# Side-chain swaps in a minibinder against a VOC domain-containing protein

The target, a VOC domain-containing protein from a Candidatus Lokiarchaeota archaeon: MSKKPLEIDLSDLKVAQLGIVVKNAEEQAKIMESIYGMPKFAIMIDKGTVTYRGKESNITLKIAMSRFNNMQIELIELVEGECIYKEFLDSGKEGLQHLSYFVEDLDTYIEAFKKAGFEVIHYGQIGKQRFAYFDTKETFGILLEFQETVKRRKKK

The starting 68-residue binder: GFRPRESVSDGILRITLRANGSDGDRIAAVAASIPDPDVRARFERMVDIGFDPDSDETREVTFLLDIN

Computed backbone of the complex, before any changes:
Amino acid sequence: MSKKPLEIDLSDLKVAQLGIVVKNAEEQAKIMESIYGMPKFAIMIDKGTVTYRGKESNITLKIAMSRFNNMQIELIELVEGECIYKEFLDSGKEGLQHLSYFVEDLDTYIEAFKKAGFEVIHYGQIGKQRFAYFDTKETFGILLEFQETVKRRKKK
Amino acid sequence: GFRPRESVSDGILRITLRANGSDGDRIAAVAASIPDPDVRARFERMVDIGFDPDSDETREVTFLLDIN
Repeated sequence: MSKKPLEIDLSDLKVAQLGIVVKNAEEQAKIMESIYGMPKFAIMIDKGTVTYRGKESNITLKIAMSRFNNMQIELIELVEGECIYKEFLDSGKEGLQHLSYFVEDLDTYIEAFKKAGFEVIHYGQIGKQRFAYFDTKETFGILLEFQETVKRRKKK
Repeated sequence: GFRPRESVSDGILRITLRANGSDGDRIAAVAASIPDPDVRARFERMVDIGFDPDSDETREVTFLLDIN
């Protein structure tokens, strides 16, 4: 058995976001607005740098966001770059790719998952949101992402 | 510097901002120029995701907003 028990309790966390990887985020947003009455998605195209499987990678994403059933619904379209979303698309899939949790201290969760034998396979920051994906598919059935909102700090 | 670009095509408002955290007032002025309060709220929510007001890193982000 390649993984150990986590030394951190996840039972009080709630899934805050469903992450859905698709080939066309604008098209999928219209479908979900029309069929399910989801509020209109807000969409951004963002260029950023992530650490992906131990290497820096420059990626461009089209990210569409709405809310449904007290969760964020995040649609991710990969425009360019090597990343965990490319792995999903290259496997011939579109659809639910990750669950996301919002936490107060991301590093605590990174440390706990690493101690249990997990790899942080994709991490970075967009705006105020630091994020990390763990290689949880084989143990949980889907990738788990943890996010922290970086708080204001004084500069010295 | 701060260099907003705006266009409308096919019922989509496209806004491109090149900004950092010191541009908060300038971004707010762009938001105030959006007449529909629902569209403005969607823009503001994505700005909160896309930009860190405490960062001096300049980033270019494009927003697509259905104005139908």

The binder's third strand pairs with the target strand carrying Ile43 and Ile45, while its second helix covers the target's Ala42, Met44 and Met65. The target's charged Lys40, Asp46 and Lys128 border the site.

All structures and outcomes here are computed, so real binding may differ. Each step alters the parent, the best design so far.

## Met46Trp and Asp54Gln

The binder's Met46 rests on the target's Ala42, Ile43, Met44 and Met65, and its Asp54 on Arg152. Is this pair a predicted upgrade over the parent?

No, a downgrade. Trp46 adds contact with the target's Ile63 and a hydrogen bond to Ala42's backbone, while Gln54 shifts to Arg153. Despite new bonds to Lys128, the binder's Ile49 leaves both target methionines, perhaps displaced by the bulky ring.

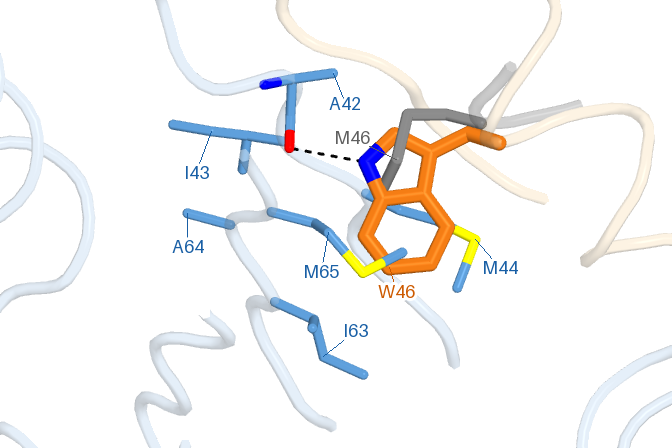
Met46Trp beside the target's Ala42, Met44, Ile63 and Met65, with the old side chain gray, the new orange and target residues blue. Dashes in these pictures mark polar contacts in a single prediction; the text follows the consensus of the predictions, so the two can differ.

## Arg42His and Leu64Val

The binder's Arg42 lies against the target's Lys40 and Ala42; its Leu64 pairs backbones with Ile43 and packs against it. True or false: variant and parent are predicted to bind about equally?

False; the variant fares far worse, with no reliable placement. Both replacements are shorter and may cover the target less well.

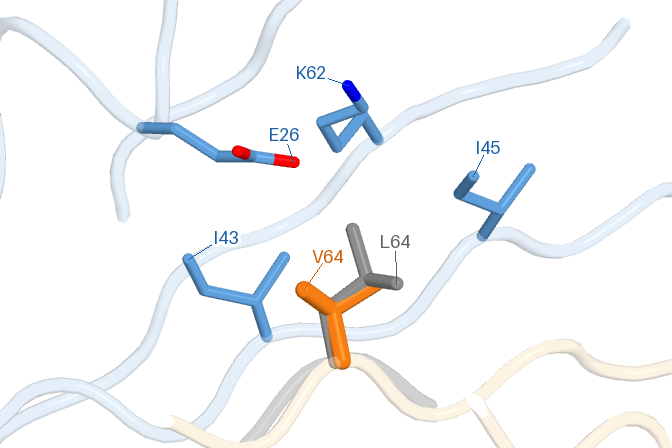
Leu64Val near the target's Ile43 and Ile45.

## Asp54Gln and Leu64Tyr

The binder's Asp54 meets the target's Arg152, and its Leu64 meets Ile43. Should these swaps improve or spoil predicted binding?

They spoil it badly, leaving the binding mode uncertain. Gln54 allowed a defined complex earlier, so suspicion falls on tyrosine's fit, though neither swap is isolated.

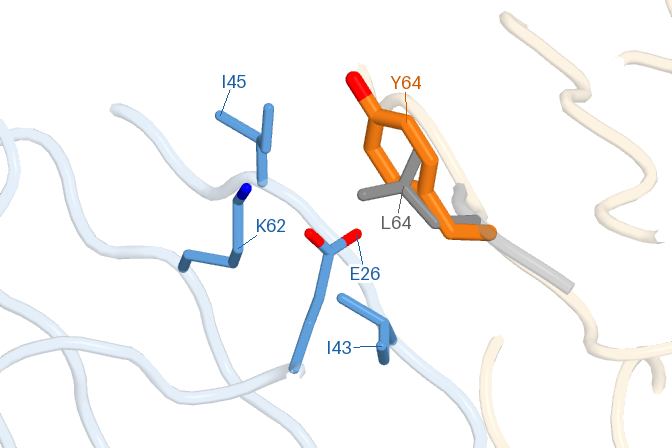
Leu64Tyr near the target's Glu26, Ile43 and Lys62.

## Gly50Leu and Asn68Asp

The binder's Gly50 grazes the target's Met44 and Gly127, and its Asn68 brushes Lys40. Is the variant a stronger or weaker binder in the model?

Much weaker, without a trustworthy arrangement. An acid near lysine looks attractive, but the contacts cannot explain this result.

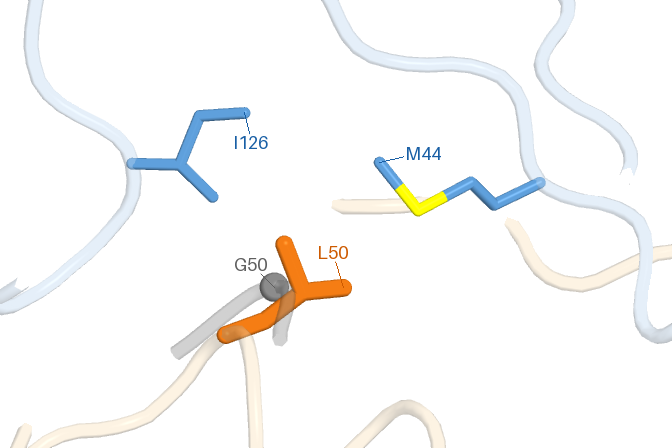
Gly50Leu beside the target's Met44 and Ile126.

## Phe51Leu and Phe63Tyr

The binder's Phe51 skims the target's Gly127 and Lys128, while its Phe63 sits on Met44. Would you expect an upgrade?

The prediction is a steep downgrade. Both positions keep their contacts, although the binder's Ile49 loses Met44. The added hydroxyl may suit these greasy surroundings poorly, but the contacts hardly explain so large a drop.

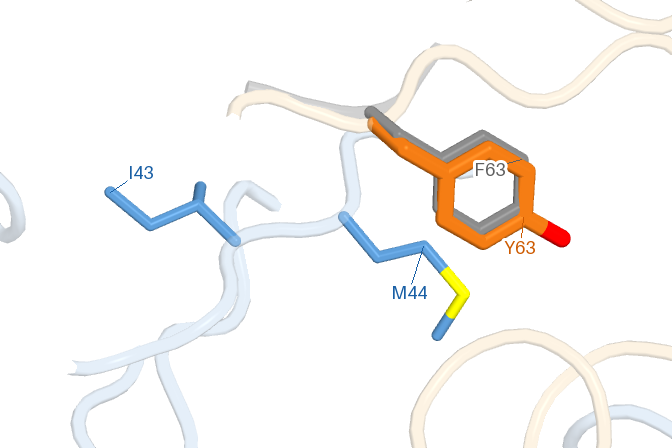
Phe63Tyr beside the target's Ile43 and Met44.

## Met46Val and Asn68Tyr

The binder's Met46 spans the target's Ala42, Ile43, Met44 and Met65; its Asn68 just reaches Lys40. Suppose we claim that predicted binding stays level: true or false?

False; it falls sharply, and no convincing complex emerges. Valine is short and a poor helix former, which may contribute.

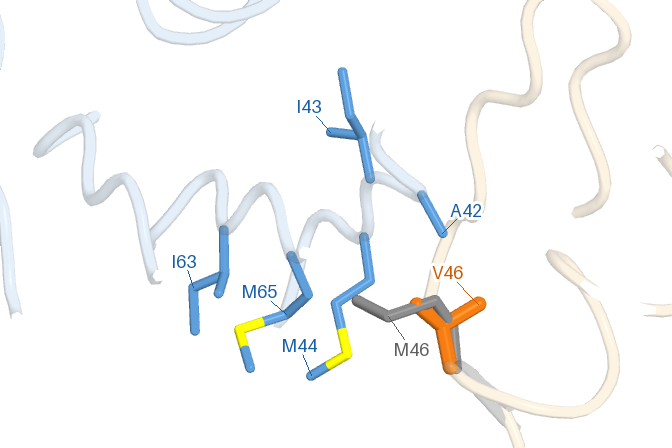
Met46Val near the target's Ala42, Met44 and Met65.

## Met46Leu and Pro53Asp

The binder's Met46 reaches across to the target's Met65, and its Pro53 leans on Lys128. Does this pair help or harm modelled binding?

It harms it. Leu46 misses Met65, Asp53 only grazes Lys128, and the binder's Phe63 loses Met44. Branched leucine may lack methionine's flexible reach.

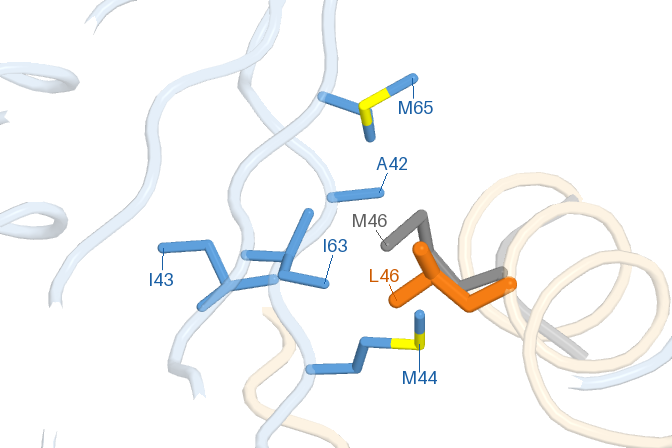
Met46Leu among the target's Ala42, Ile43, Met44 and Met65.

## Leu64Glu and Asp66Pro

The binder's Leu64 pairs with the target's Ile43; its Asp66, near the like-charged Glu33, forms a salt bridge with Lys40. Is predicted binding stronger or weaker?

Far weaker, with no settled position. Glutamate puts charge by a hydrophobic partner, while proline removes the bridging acid and may distort the strand.

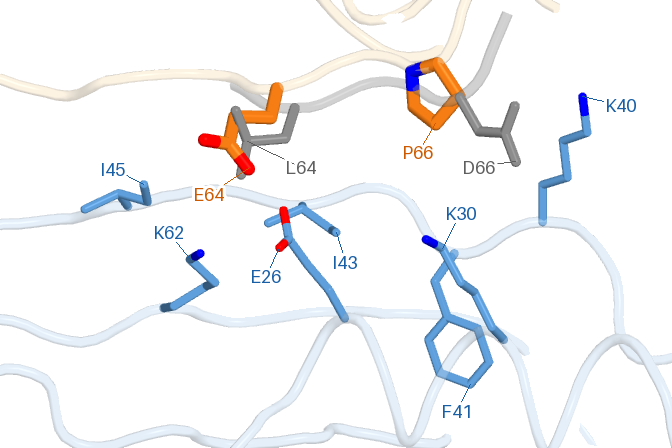
Leu64Glu and Asp66Pro near the target's Glu26, Lys40 and Ile43.

## Arg59Glu and Asp66Asn

The binder's Arg59 and Asp66 form salt bridges with the target's Asp46 and Lys40, respectively. Is changing both an upgrade?

No, the model gives a severe downgrade and cannot place the binder confidently. Reversing one charge and neutralizing the other plausibly loosens both ends of the strand.

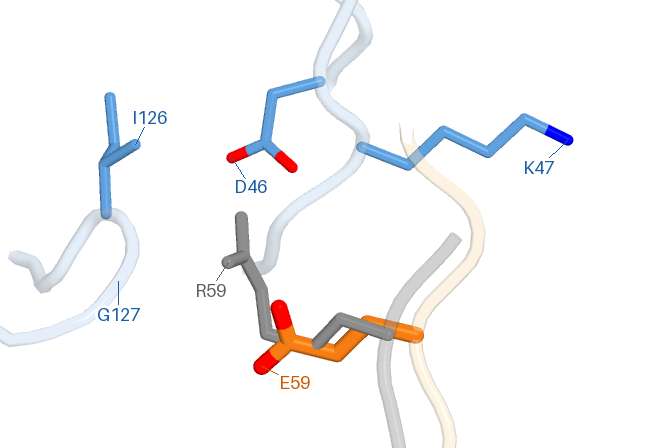
Arg59Glu near the target's Asp46 and Lys47.

## Met46Trp and Asp54Glu

The binder's Met46 covers the target's patch around Met44, and its Asp54 touches Arg152. True or false: predicted binding is about unchanged?

False; it is worse. Trp46 repeats its earlier contacts, Glu54 moves to the target's Arg153, and the binder's Pro53 picks up Arg152. Ile49 again loses both target methionines, suggesting that tryptophan crowds its neighbor.

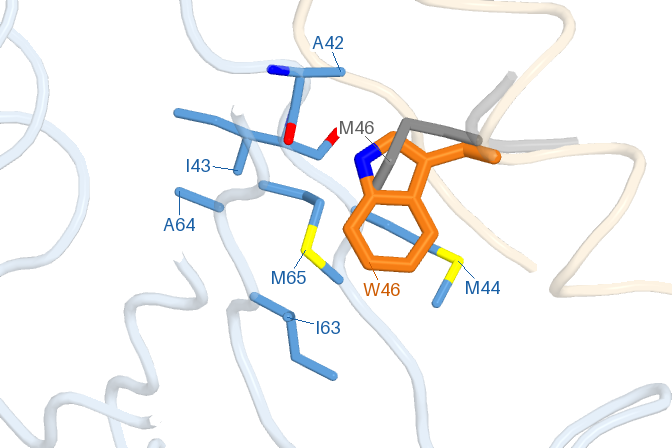
Met46Trp beside the target's Ala42, Met44, Ile63 and Met65.

## Gly50Leu and Asp52Asn

The binder's Gly50 lies lightly by the target's Met44, and its Asp52 rests on Gly127 and Lys128. Do these swaps improve or spoil binding?

They are predicted to spoil it. Leu50 packs on Met44, Asn52 keeps only Lys128, and the binder's Asp48 and Ile49 bond to that lysine. However, Ile49 leaves both target methionines and Met46 loses the target's Ile43, so the added bulk may shift the helix.

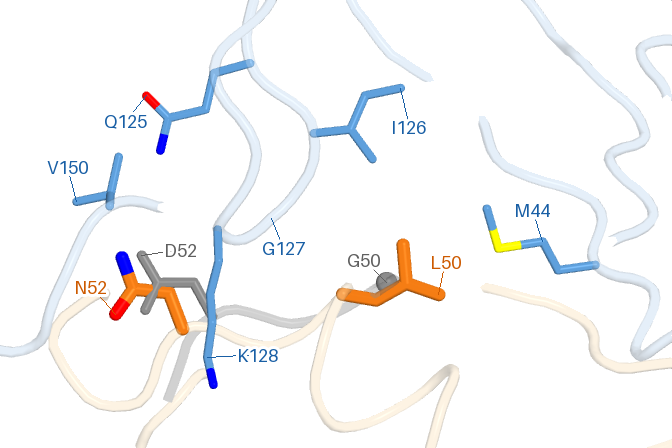
Gly50Leu and Asp52Asn near the target's Met44, Gly127 and Lys128.

## Ile49Val and Phe51Met

The binder's Ile49 touches the target's Met44 and Met65, while its Phe51 hardly meets Gly127 and Lys128. Stronger or weaker than the parent?

Much weaker in the prediction, with no dependable fit. Valine may underfill the patch, though losing the ring at 51 could also matter.

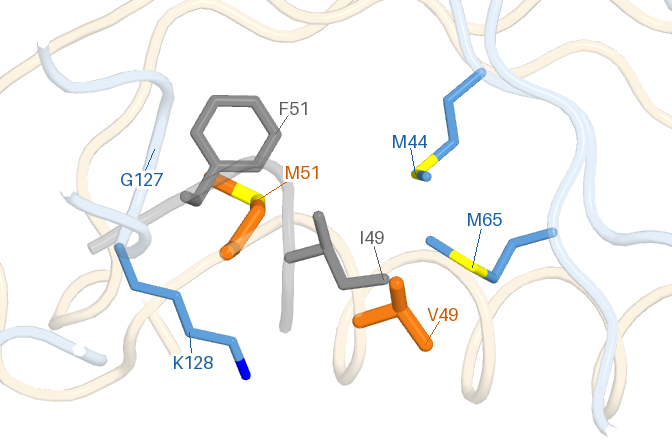
Ile49Val and Phe51Met near the target's Met44, Met65, Gly127 and Lys128.

## Gly50Val and Asp66Ser

The binder's Gly50 skirts the target's Met44 and Gly127, and its Asp66 bridges to Lys40. Is this a predicted upgrade?

No, a large downgrade, with the placement unresolved. Serine cannot supply the charge, and valine may crowd a spot suited to glycine.

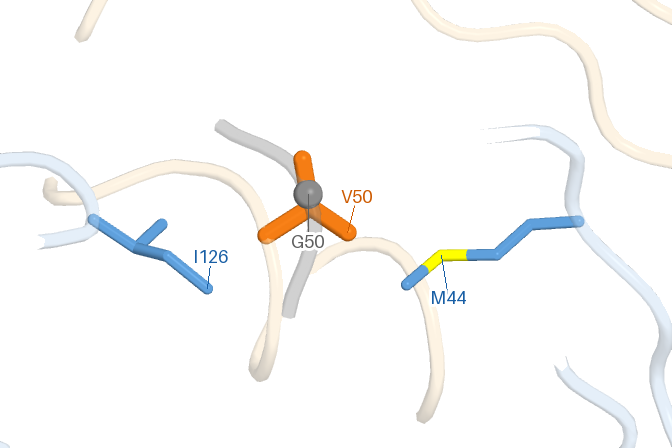
Gly50Val beside the target's Met44 and Ile126.

## Arg45Phe and Val61Trp

The binder's Arg45 has no lasting target contact, and its Val61 sits on the target's Met44. True or false: the two designs should bind about equally?

False; the variant is predicted to bind better and becomes the parent. Phe45 reaches the target's Met65, Trp61 stays on Met44, and the binder's Leu65 gains Ala42, although Ile49 loses Met44. Aromatic rings pack well against methionine, which may explain the pair's joint gain.

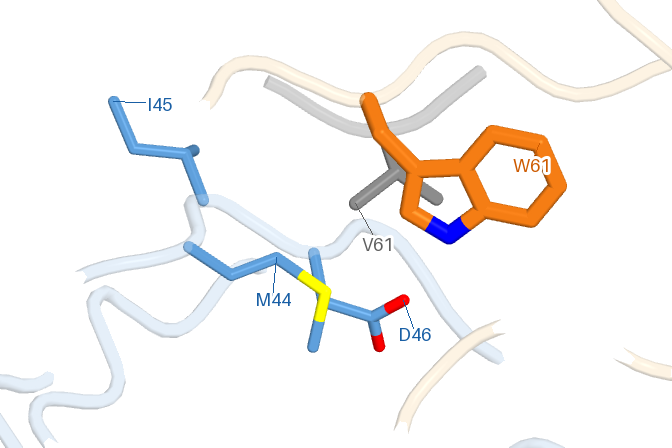
Val61Trp beside the target's Met44, Ile45 and Asp46.

## Pro4Val and Ile49Phe

The binder's Pro4 makes no steady target contact, and its Ile49 now rests only on the target's Met65. Do these swaps help or harm modelled binding?

They help, and both carry forward. Phe49 spans the target's Met44, Ile63, Met65 and Ile126, though the binder's Leu65 loses Ala42. Fuller hydrophobic coverage is the likely reason, but Val4, still without steady contact, could act through the fold.

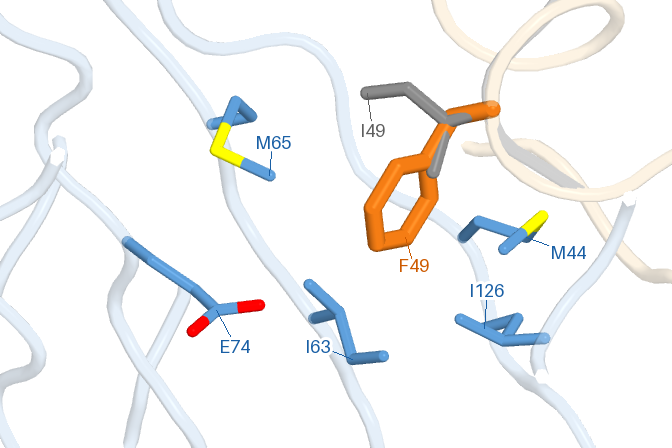
Ile49Phe among the target's Met44, Ile63, Met65 and Ile126.

## Asp52Pro and Arg59Gln

The binder's Asp52 touches the target's Gly127; its Arg59 bridges to Asp46 and hydrogen-bonds to Lys47's backbone. Is predicted binding stronger or weaker?

Far weaker. Both new residues merely brush the target, and the binder's Phe49 trades Ile63 for Gln129. Losing the salt bridge probably matters, and proline may reshape the loop.

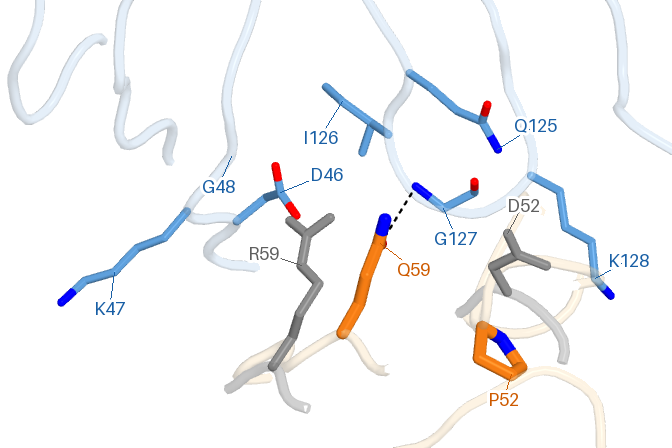
Asp52Pro and Arg59Gln near the target's Asp46, Lys47, Gly127 and Lys128.

## Met46Phe and Leu64Tyr

The binder's Met46 contacts the target's Ala42, Met44 and Met65, and its Leu64 pairs with Ile43. Are rings here an upgrade?

No, a heavy predicted downgrade, without a credible docking. Rigid rings may fit poorly where aliphatic chains sat, though either swap could be responsible.

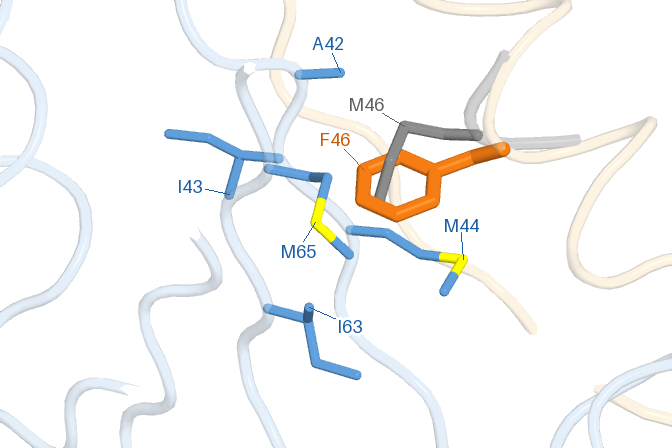
Met46Phe near the target's Ala42, Met44 and Met65.

## Phe45Leu and Thr62Tyr

The binder's Phe45 lies on the target's Met65; its Thr62 packs against Ile45 and pairs with its backbone. True or false: modelled binding holds steady?

False; it is far worse, and the binder's position is uncertain. The swaps remove a ring from the methionine and a strand-favoring threonine from the paired edge, and either loss might count.

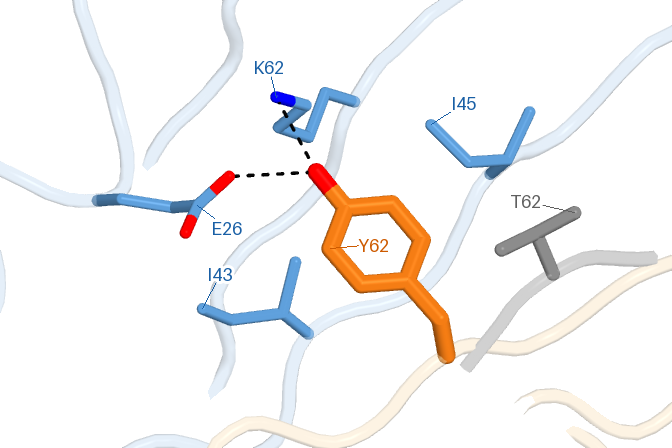
Thr62Tyr near the target's Ile43, Ile45 and Lys62.

## Phe49Asn and Gly50Pro

The binder's Phe49 covers the target's Met44, Ile63, Met65 and Ile126, with Gly50 lightly touching alongside. Does this pair improve or spoil predicted binding?

It spoils it greatly. Asn49 only grazes the target's Lys128, and Pro50 brushes Gly127 and Lys128. Polar asparagine is a poor match for the hydrophobic patch, and proline probably disturbs the helix.

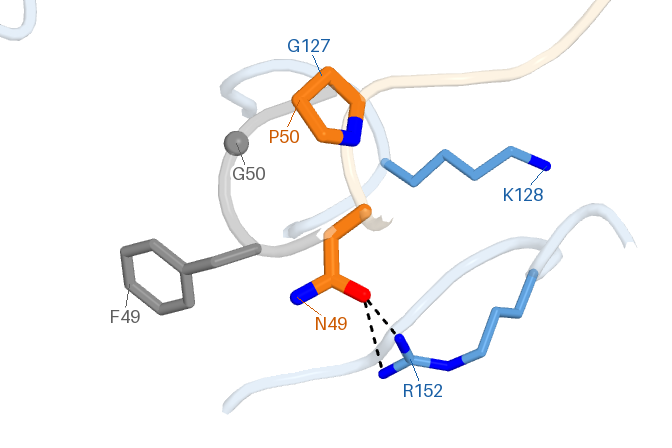
Phe49Asn and Gly50Pro near the target's Gly127, Lys128 and Arg152, with the old binder overlaid on the new pose.

## What this target wants

The best design carries Pro4Val, Arg45Phe, Ile49Phe and Val61Trp, and is predicted to bind better than the start, with a confidently modelled interface.

Its sequence: GFRVRESVSDGILRITLRANGSDGDRIAAVAASIPDPDVRARFEFMVDFGFDPDSDETREWTFLLDIN

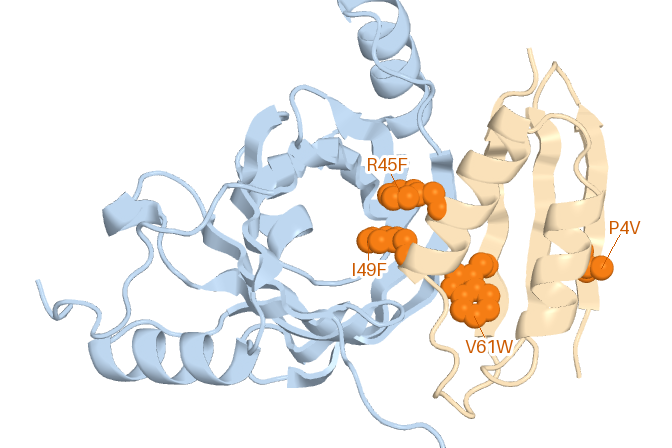
The final complex, target pale blue and binder pale orange, with changed side chains as orange spheres.

Because every step changes two residues, single-position lessons remain inferences. The predictions favor hydrophobic cover over the target's Met44 and Met65: aromatic rings at binder positions 45, 49, 61 and 63, with flexible methionine at 46.

They also favor keeping the binder's Thr62 and Leu64 paired with the target's Ile45 and Ile43, flanked by salt bridges from Arg59 to the target's Asp46 and from Asp66 to its Lys40. In the final model, Trp61 also hydrogen-bonds to that Asp46.

The predictions disfavor removing those charges, replacing Met46 or Leu64, enlarging Gly50, shrinking residue 49, or putting proline into the binding helix or strand. New hydrogen bonds do not appear to compensate when the binder's helix loses its hold on the target's methionines.